# Minibinder variants against Xenorhabdus PTS lactose/cellobiose transporter subunit IIA

Target sequence: MNRESNILTPVALEIILNAGNAREKSEEAIQYAHKGDFANAHLSLKQARKMMLAAHHAQTEIIQKETQGENFHLDLLFIHAQDTLMTIRSELNLRKELINLYEFIHHMTNTSQ

Starting binder: MKLTKEEAKELLKILLKLARKGASDEEIRKTIKYAAKEFPGFADIVKSVSPDMSGFEMFYALAFILFERWFYAD

Structure prediction before any mutation:
């Protein structure tokens, strides 16, 4: 029951916001790739990864506090934040490979066809 | 009026600021009330949560709803 403030709540929201921003940036990367702008596509992917690293750092802060003896009550919001982090990481990995594939096809079409 | 994805994201940022400062139950309820006046789509969402909820309970429920709106709506 989340009747009182939970120390994990700001961490969960931080993870959600950073991962969501990363997802938005990776969507921009795909749009650049659709236009053939692979330089900006890759730049947007790097920005997305930086935002994912920020979300990961928020997660590791909790691990460090737990190893220092702090006891936490896990709640559904924090568990949901962890699921979101992993899901968006997978999306970014796939979008990276899709952009590489778009770039390869684009290069073949413009040099061989 | 339906709450947009961008509005849901901004409201999540407001909730994060409340959480970071360790806001009281009263401050949370006051902040939610002000936000409902600014964003008509949020007012409808606030009505959908139980009127018997504390500010902390509303905060938690609204965080879930706002996240779903930002991430998964359409």
């Amino acid at each position: 029951m989340n009747r009182e403030s939970n120390i994990l709540t700001p961490v969960a929201l931080e993870i959600i916001l950073n991962a969501g921003n990363a997802r938005e940036k990776s969507e921009e990367a795909i749009q650049y790739a659709h236009k053939g702008d692979f330089a900006n596509a890759h730049l947007s992917l790097k920005q997305a990864r930086k935002m994912m690293l920020a979300a990961h750092h928020a997660q590791t802060e909790i691990i460090q506090k737990e190893t220092q003896g702090e006891n936490f009550h896990l709640d559904l919001l924090f568990i949901h934040a962890q699921d979101t982090l992993m899901t968006i990481r997978s999306e970014l990995n796939l979008r990276k490979e899709l952009i590489n594939l778009y770039e390869f096809i684009h290069h073949m079409t413009n040099t061989s066809q | 009026m339906k709450l947009t994805k961008e509005e849901a994201k901004e409201l999540l940022k407001i909730l994060l600021k409340l959480a970071r400062k360790g806001a009281s139950d009263e401050e949370i309820r006051k902040t939610i009330k002000y936000a409902a006046k600014e964003f008509p789509g949020f007012a409808d969402i606030v009505k959908s949560v139980s009127p018997d909820m504390s500010g902390f309970e509303m905060f938690y429920a609204l965080a879930f709803i706002l996240f779903e709106r930002w991430f998964y709506a359409d």

All structures and effects on binding described here were computed, not measured.

## 1. Positions 64 and 67

Applied to the starting binder, phenylalanine 64 to leucine and phenylalanine 67 to serine were predicted to benefit binding. Leu64 still lay against the target's Leu77 and His80 but lost Leu76. Ser67 gave up the target's Ile16 and Thr84 and hydrogen-bonded to His80, while the binder's Phe71 picked up Ile16. A small polar partner may have suited the histidine better than a bulky ring. This variant became the incumbent.

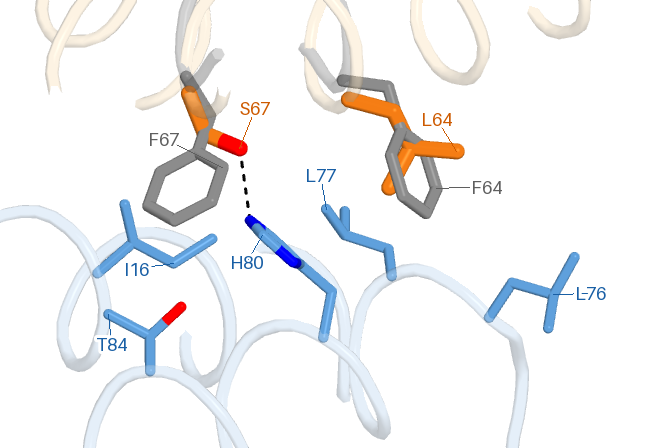
Phenylalanine 64 to leucine and phenylalanine 67 to serine near target Leu77 and His80, with old side chains gray, new ones orange and target residues blue. These views use one predicted model apiece and draw its polar contacts as dashes; some don't hold up in repeat predictions, and the text doesn't count them.

## 2. Positions 16, 19 and 56

The edits were leucine 16 to methionine, alanine 19 to isoleucine and phenylalanine 56 to alanine. Predicted affinity worsened sharply. In the incumbent, Leu16 touched the target's Pro10, Leu13, Glu14 and Leu17, Ala19 met Pro10, and Phe56 met Glu4. The variant could not be placed reliably on the target, so its contacts offered no explanation.

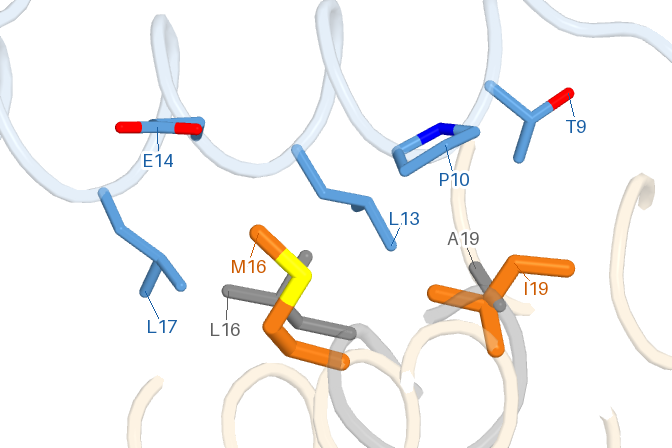
Leucine 16 to methionine and alanine 19 to isoleucine near target Pro10, Leu13 and Leu17.

## 3. Positions 9, 19 and 64

With lysine 9 to arginine, alanine 19 to valine and leucine 64 to tyrosine, the modelled interaction suffered. Arg9 kept the salt bridge to the target's Glu24 but lost the hydrogen bond to Asn21. Val19 reached the target's Thr9 as well as Pro10, while Tyr64 kept His80 and lost Leu77. Either loss could have mattered.

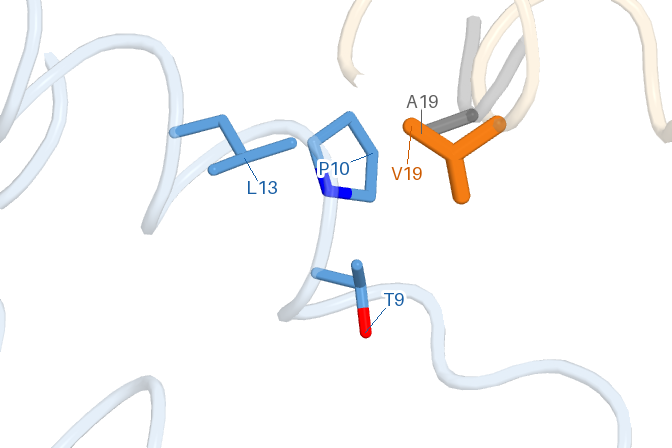
Alanine 19 to valine near target Thr9, Pro10 and Leu13.

## 4. Positions 15, 67 and 68

Leucine 15 to phenylalanine, serine 67 to tryptophan and glutamate 68 to leucine were predicted to be detrimental. Positions 15 and 68 had little contact before or after. Trp67 lay against the target's Ile16 and His80 and hydrogen-bonded to Thr84, but the hydrogen bond to His80 disappeared. The binder's Trp70 also packed less against the target's Glu24, possibly disturbed by the added bulk.

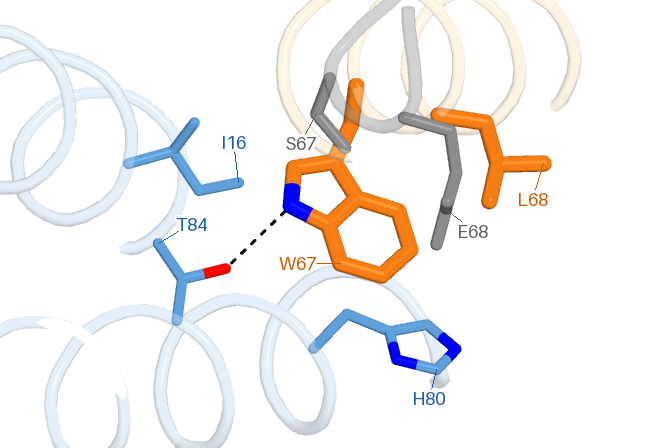
Serine 67 to tryptophan and glutamate 68 to leucine near target Ile16, His80 and Thr84.

## 5. Positions 12, 16 and 59

This variant carried leucine 12 to isoleucine, leucine 16 to valine and phenylalanine 59 to leucine. Computed affinity fell. Ile12 lost the target's Leu17, and Val16 lost Pro10 and Glu14. Leu59 only grazed the target's Thr9, whereas the ring had covered Thr9 and Leu13. The replacements were all hydrophobic but apparently lacked the reach or shape for this surface.

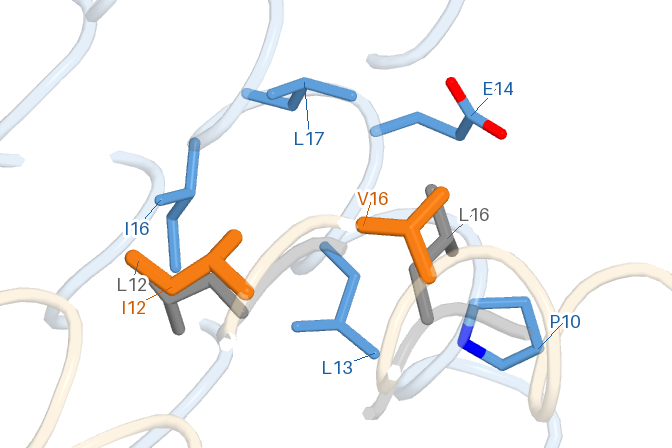
Leucine 16 to valine and leucine 12 to isoleucine near target Pro10, Leu13 and Leu17.

## 6. Positions 19 and 20

The predicted interaction of the variant with alanine 19 to valine and arginine 20 to glutamate was weaker. Val19 again added contact with the target's Thr9. Arg20 had formed a salt bridge with the target's Glu14, and Glu20 put a negative charge beside it instead. Repulsion was the likely cause, though the valine may have contributed.

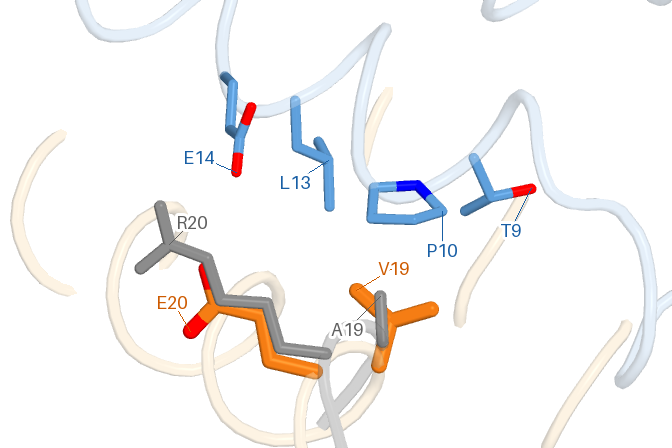
Alanine 19 to valine and arginine 20 to glutamate near target Pro10 and Glu14.

## 7. Positions 56 and 60

Phenylalanine 56 to methionine and tyrosine 60 to lysine were predicted to help binding. Position 56 shifted from the target's Glu4 to Met1. Tyr60 had rested on the target's Met1 and Leu77, whereas Lys60 formed a salt bridge with Asp75 and a hydrogen bond to Ser5. Pairing that exposed acid with a positive charge plausibly drove the gain. Both edits were carried forward in the new incumbent.

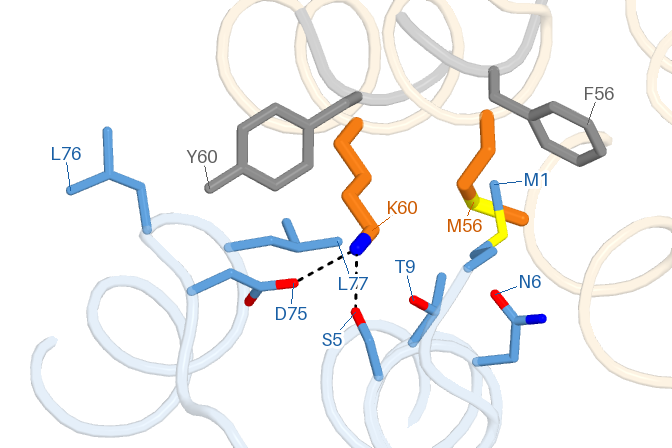
Tyrosine 60 to lysine and phenylalanine 56 to methionine near target Met1, Ser5 and Asp75.

## 8. Positions 9, 59 and 64

Next came lysine 9 to isoleucine, phenylalanine 59 to tyrosine and leucine 64 to tyrosine. Predicted affinity dropped steeply. Ile9 could not bond to the target's Asn21 or Glu24, although the binder's Lys5 took over the salt bridge. Tyr59 lost the target's Leu13, and Tyr64 lost Leu76 and Leu77, which Leu64 touched in the current incumbent. The more polar rings may have fitted poorly among these leucines.

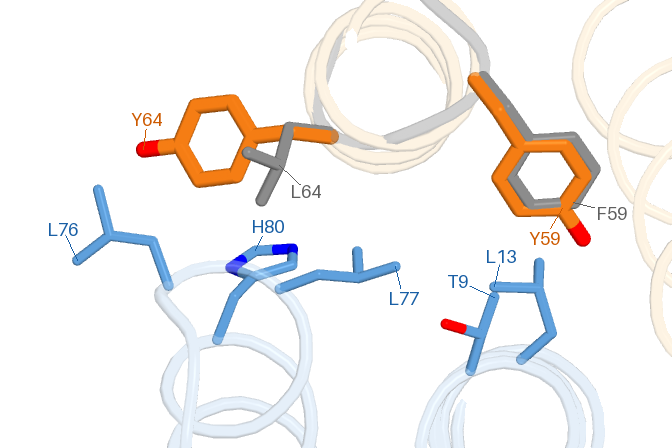
Leucine 64 to tyrosine and phenylalanine 59 to tyrosine near target Leu13, Leu76, Leu77 and His80.

## 9. Positions 9 and 60

With lysine 9 to threonine and lysine 60 to arginine, the computed interaction suffered badly. The lysines had held the target's Asn21 and Glu24, and its Ser5 and Asp75, respectively. Threonine is short and uncharged, while arginine keeps the charge, but no dependable binding arrangement emerged to show which edit mattered.

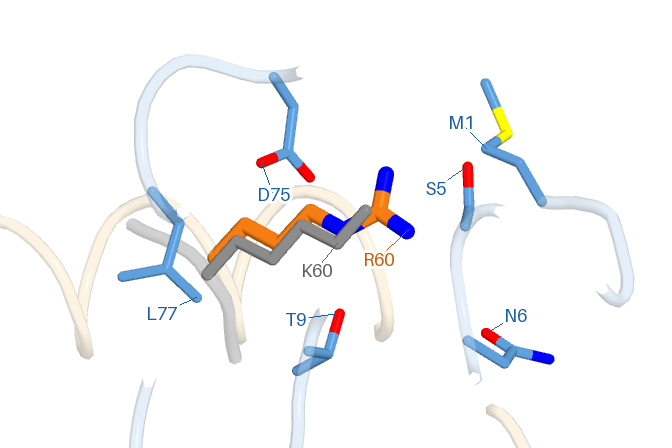
Lysine 60 to arginine near target Ser5 and Asp75.

## 10. Positions 33, 47 and 71

Lysine 33 to alanine, lysine 47 to asparagine and phenylalanine 71 to leucine were predicted to be beneficial. Positions 33 and 47 stayed clear of the target. Leu71 kept the contact with the target's Gly20 and the backbone hydrogen bond to Arg23, but lost Ile16, Thr84 and Ile88. The binder's Ser67 gained Ile16. These contacts did not readily explain the improvement. The variant, with all three edits, became the incumbent.

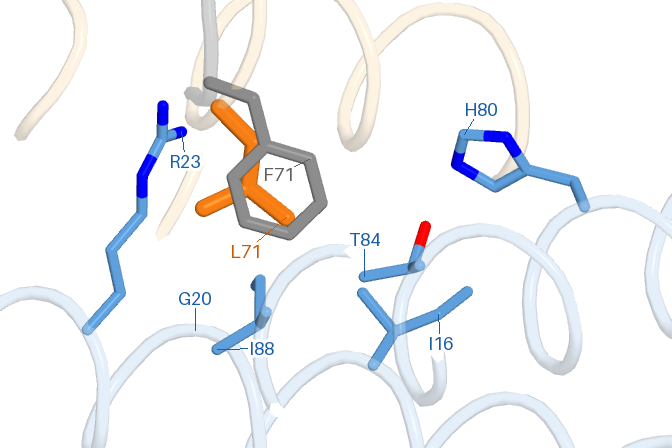
Phenylalanine 71 to leucine near target Ile16, Gly20, Arg23 and Thr84.

## 11. Positions 12, 16 and 56

The edits were leucine 12 to isoleucine, leucine 16 to isoleucine and methionine 56 to isoleucine. Modelled affinity worsened. Ile12 again lost the target's Leu17, and Ile16 lost Pro10 and Glu14. Position 56 went from brushing the target's Thr9 to resting on Met1. As in variant 5, side chains that branch close to the backbone seemed to suit the binder's first helix less well than leucine.

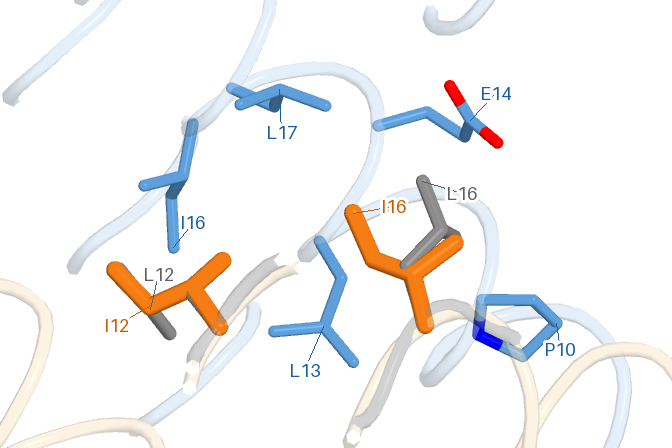
Leucine 16 to isoleucine and leucine 12 to isoleucine near target Pro10, Glu14 and Leu17.

## 12. Positions 9 and 12

Under lysine 9 to histidine and leucine 12 to tryptophan, the predicted interaction weakened greatly. His9 kept the hydrogen bond to the target's Asn21 but not the salt bridge to Glu24. Trp12 spread from the target's Leu17 onto Leu13 and Ile16, while the binder's Lys13, Leu16 and Ser67 lost their respective contacts with Leu17, Pro10 and Ile16. The large ring may have wedged the helices apart.

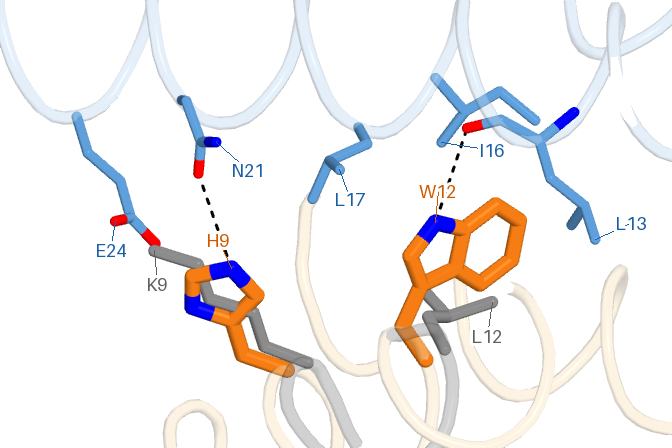
Leucine 12 to tryptophan and lysine 9 to histidine near target Leu17, Asn21 and Glu24.

## 13. Positions 46 and 70

Valine 46 to lysine and tryptophan 70 to glycine were predicted to be strongly detrimental. Trp70 had covered the target's Ile16, Leu17, Gly20 and Glu24 and hydrogen-bonded to Glu24. Glycine kept none of this, and the binder's Leu71 also lost Gly20. Removing the ring was the probable cause, although Lys46, away from the interface, could have unsettled the fold.

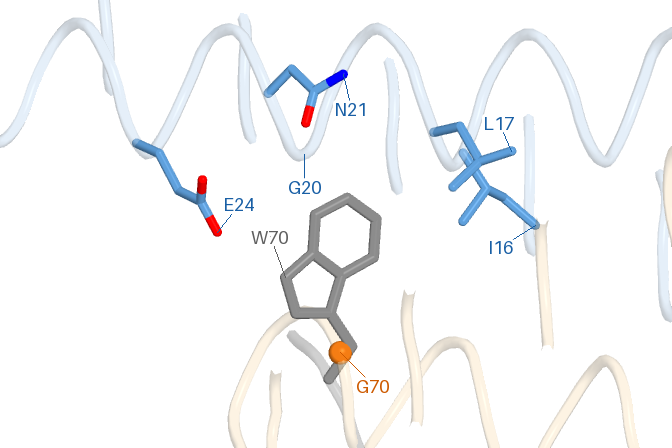
Tryptophan 70 to glycine near target Ile16, Leu17, Gly20 and Glu24.

## 14. Positions 17 and 58

This variant carried lysine 17 to glutamate and methionine 58 to alanine. Predicted affinity was roughly maintained. Neither position engaged the target before or after, which probably explained why even a charge reversal was tolerated. The incumbent stayed.

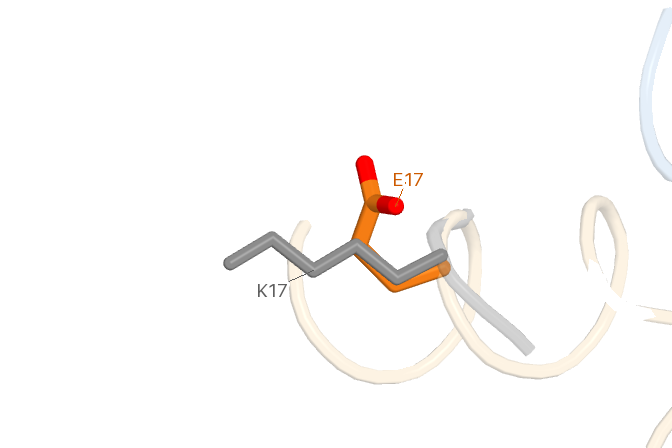
Lysine 17 to glutamate, with no target residue near enough to draw.

## 15. Positions 13 and 20

With lysine 13 to arginine and arginine 20 to lysine, the modelled interaction was essentially unaffected. Arg13 still lay along the target's Leu17, and Lys20 preserved the salt bridge to Glu14. Together with variant 6, this suggested that positive charge mattered more at position 20 than exact shape. The edits were not kept.

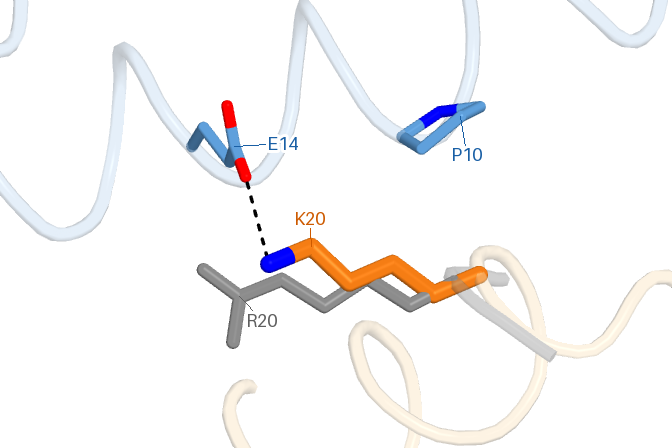
Arginine 20 to lysine near target Pro10 and Glu14.

## 16. Positions 6, 26 and 73

Glutamate 6 to lysine, glutamate 26 to lysine and alanine 73 to proline were predicted to be about neutral. None of these positions made lasting contact with the target in either design, and the incumbent remained.

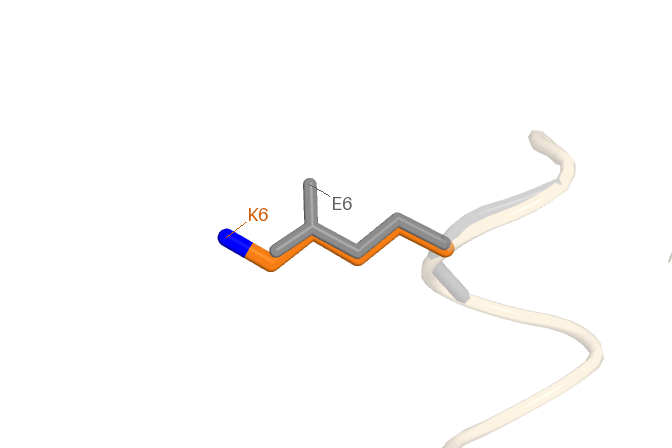
Glutamate 6 to lysine, with no target residue near enough to draw.

## The best design and what the target favors

Variant 10, which included the edits of variants 1 and 7, was the best overall. It was predicted to bind far better than the start, with a confidently modelled interface.

Final binder: MKLTKEEAKELLKILLKLARKGASDEEIRKTIAYAAKEFPGFADIVNSVSPDMSGMEMFKALALILSERWLYAD

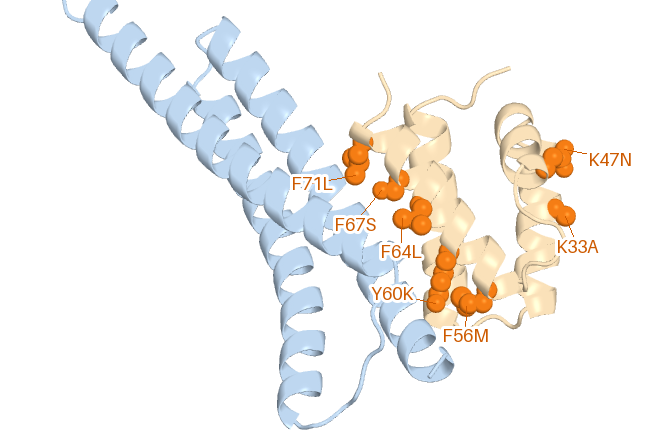
The final complex, with the target pale blue, the binder pale orange and side chains that differ from the start as orange spheres.

Since edits always came in groups, preferences at single positions remain inferences. The predictions favored a hydrophobic center on the binder's first and fourth helices. Leu12, Leu16, Ala19 and Phe59 covered the target's surface from Thr9 to Leu17, and Ala63 and Leu64 met its Leu77. The binder's Trp70 lay over the target's Gly20 and bonded to Glu24, with Leu71 alongside. The target's His80 was met by small, polar Ser67 and by Tyr72, which also hydrogen-bonded to Thr84.

Around this center, the predictions favored positive charges facing the target's acids: Lys9 for Glu24 and nearby Asn21, arginine or lysine at position 20 for Glu14, and Lys60 for Asp75.

They disfavored variants that replaced the binder's Lys9, Leu12, Leu16 or Phe59, enlarged Ala19, put an acid at position 20, placed tyrosine at 64 or tryptophan at 67, or removed Trp70. Larger side chains and extra contacts did not reliably improve predicted binding.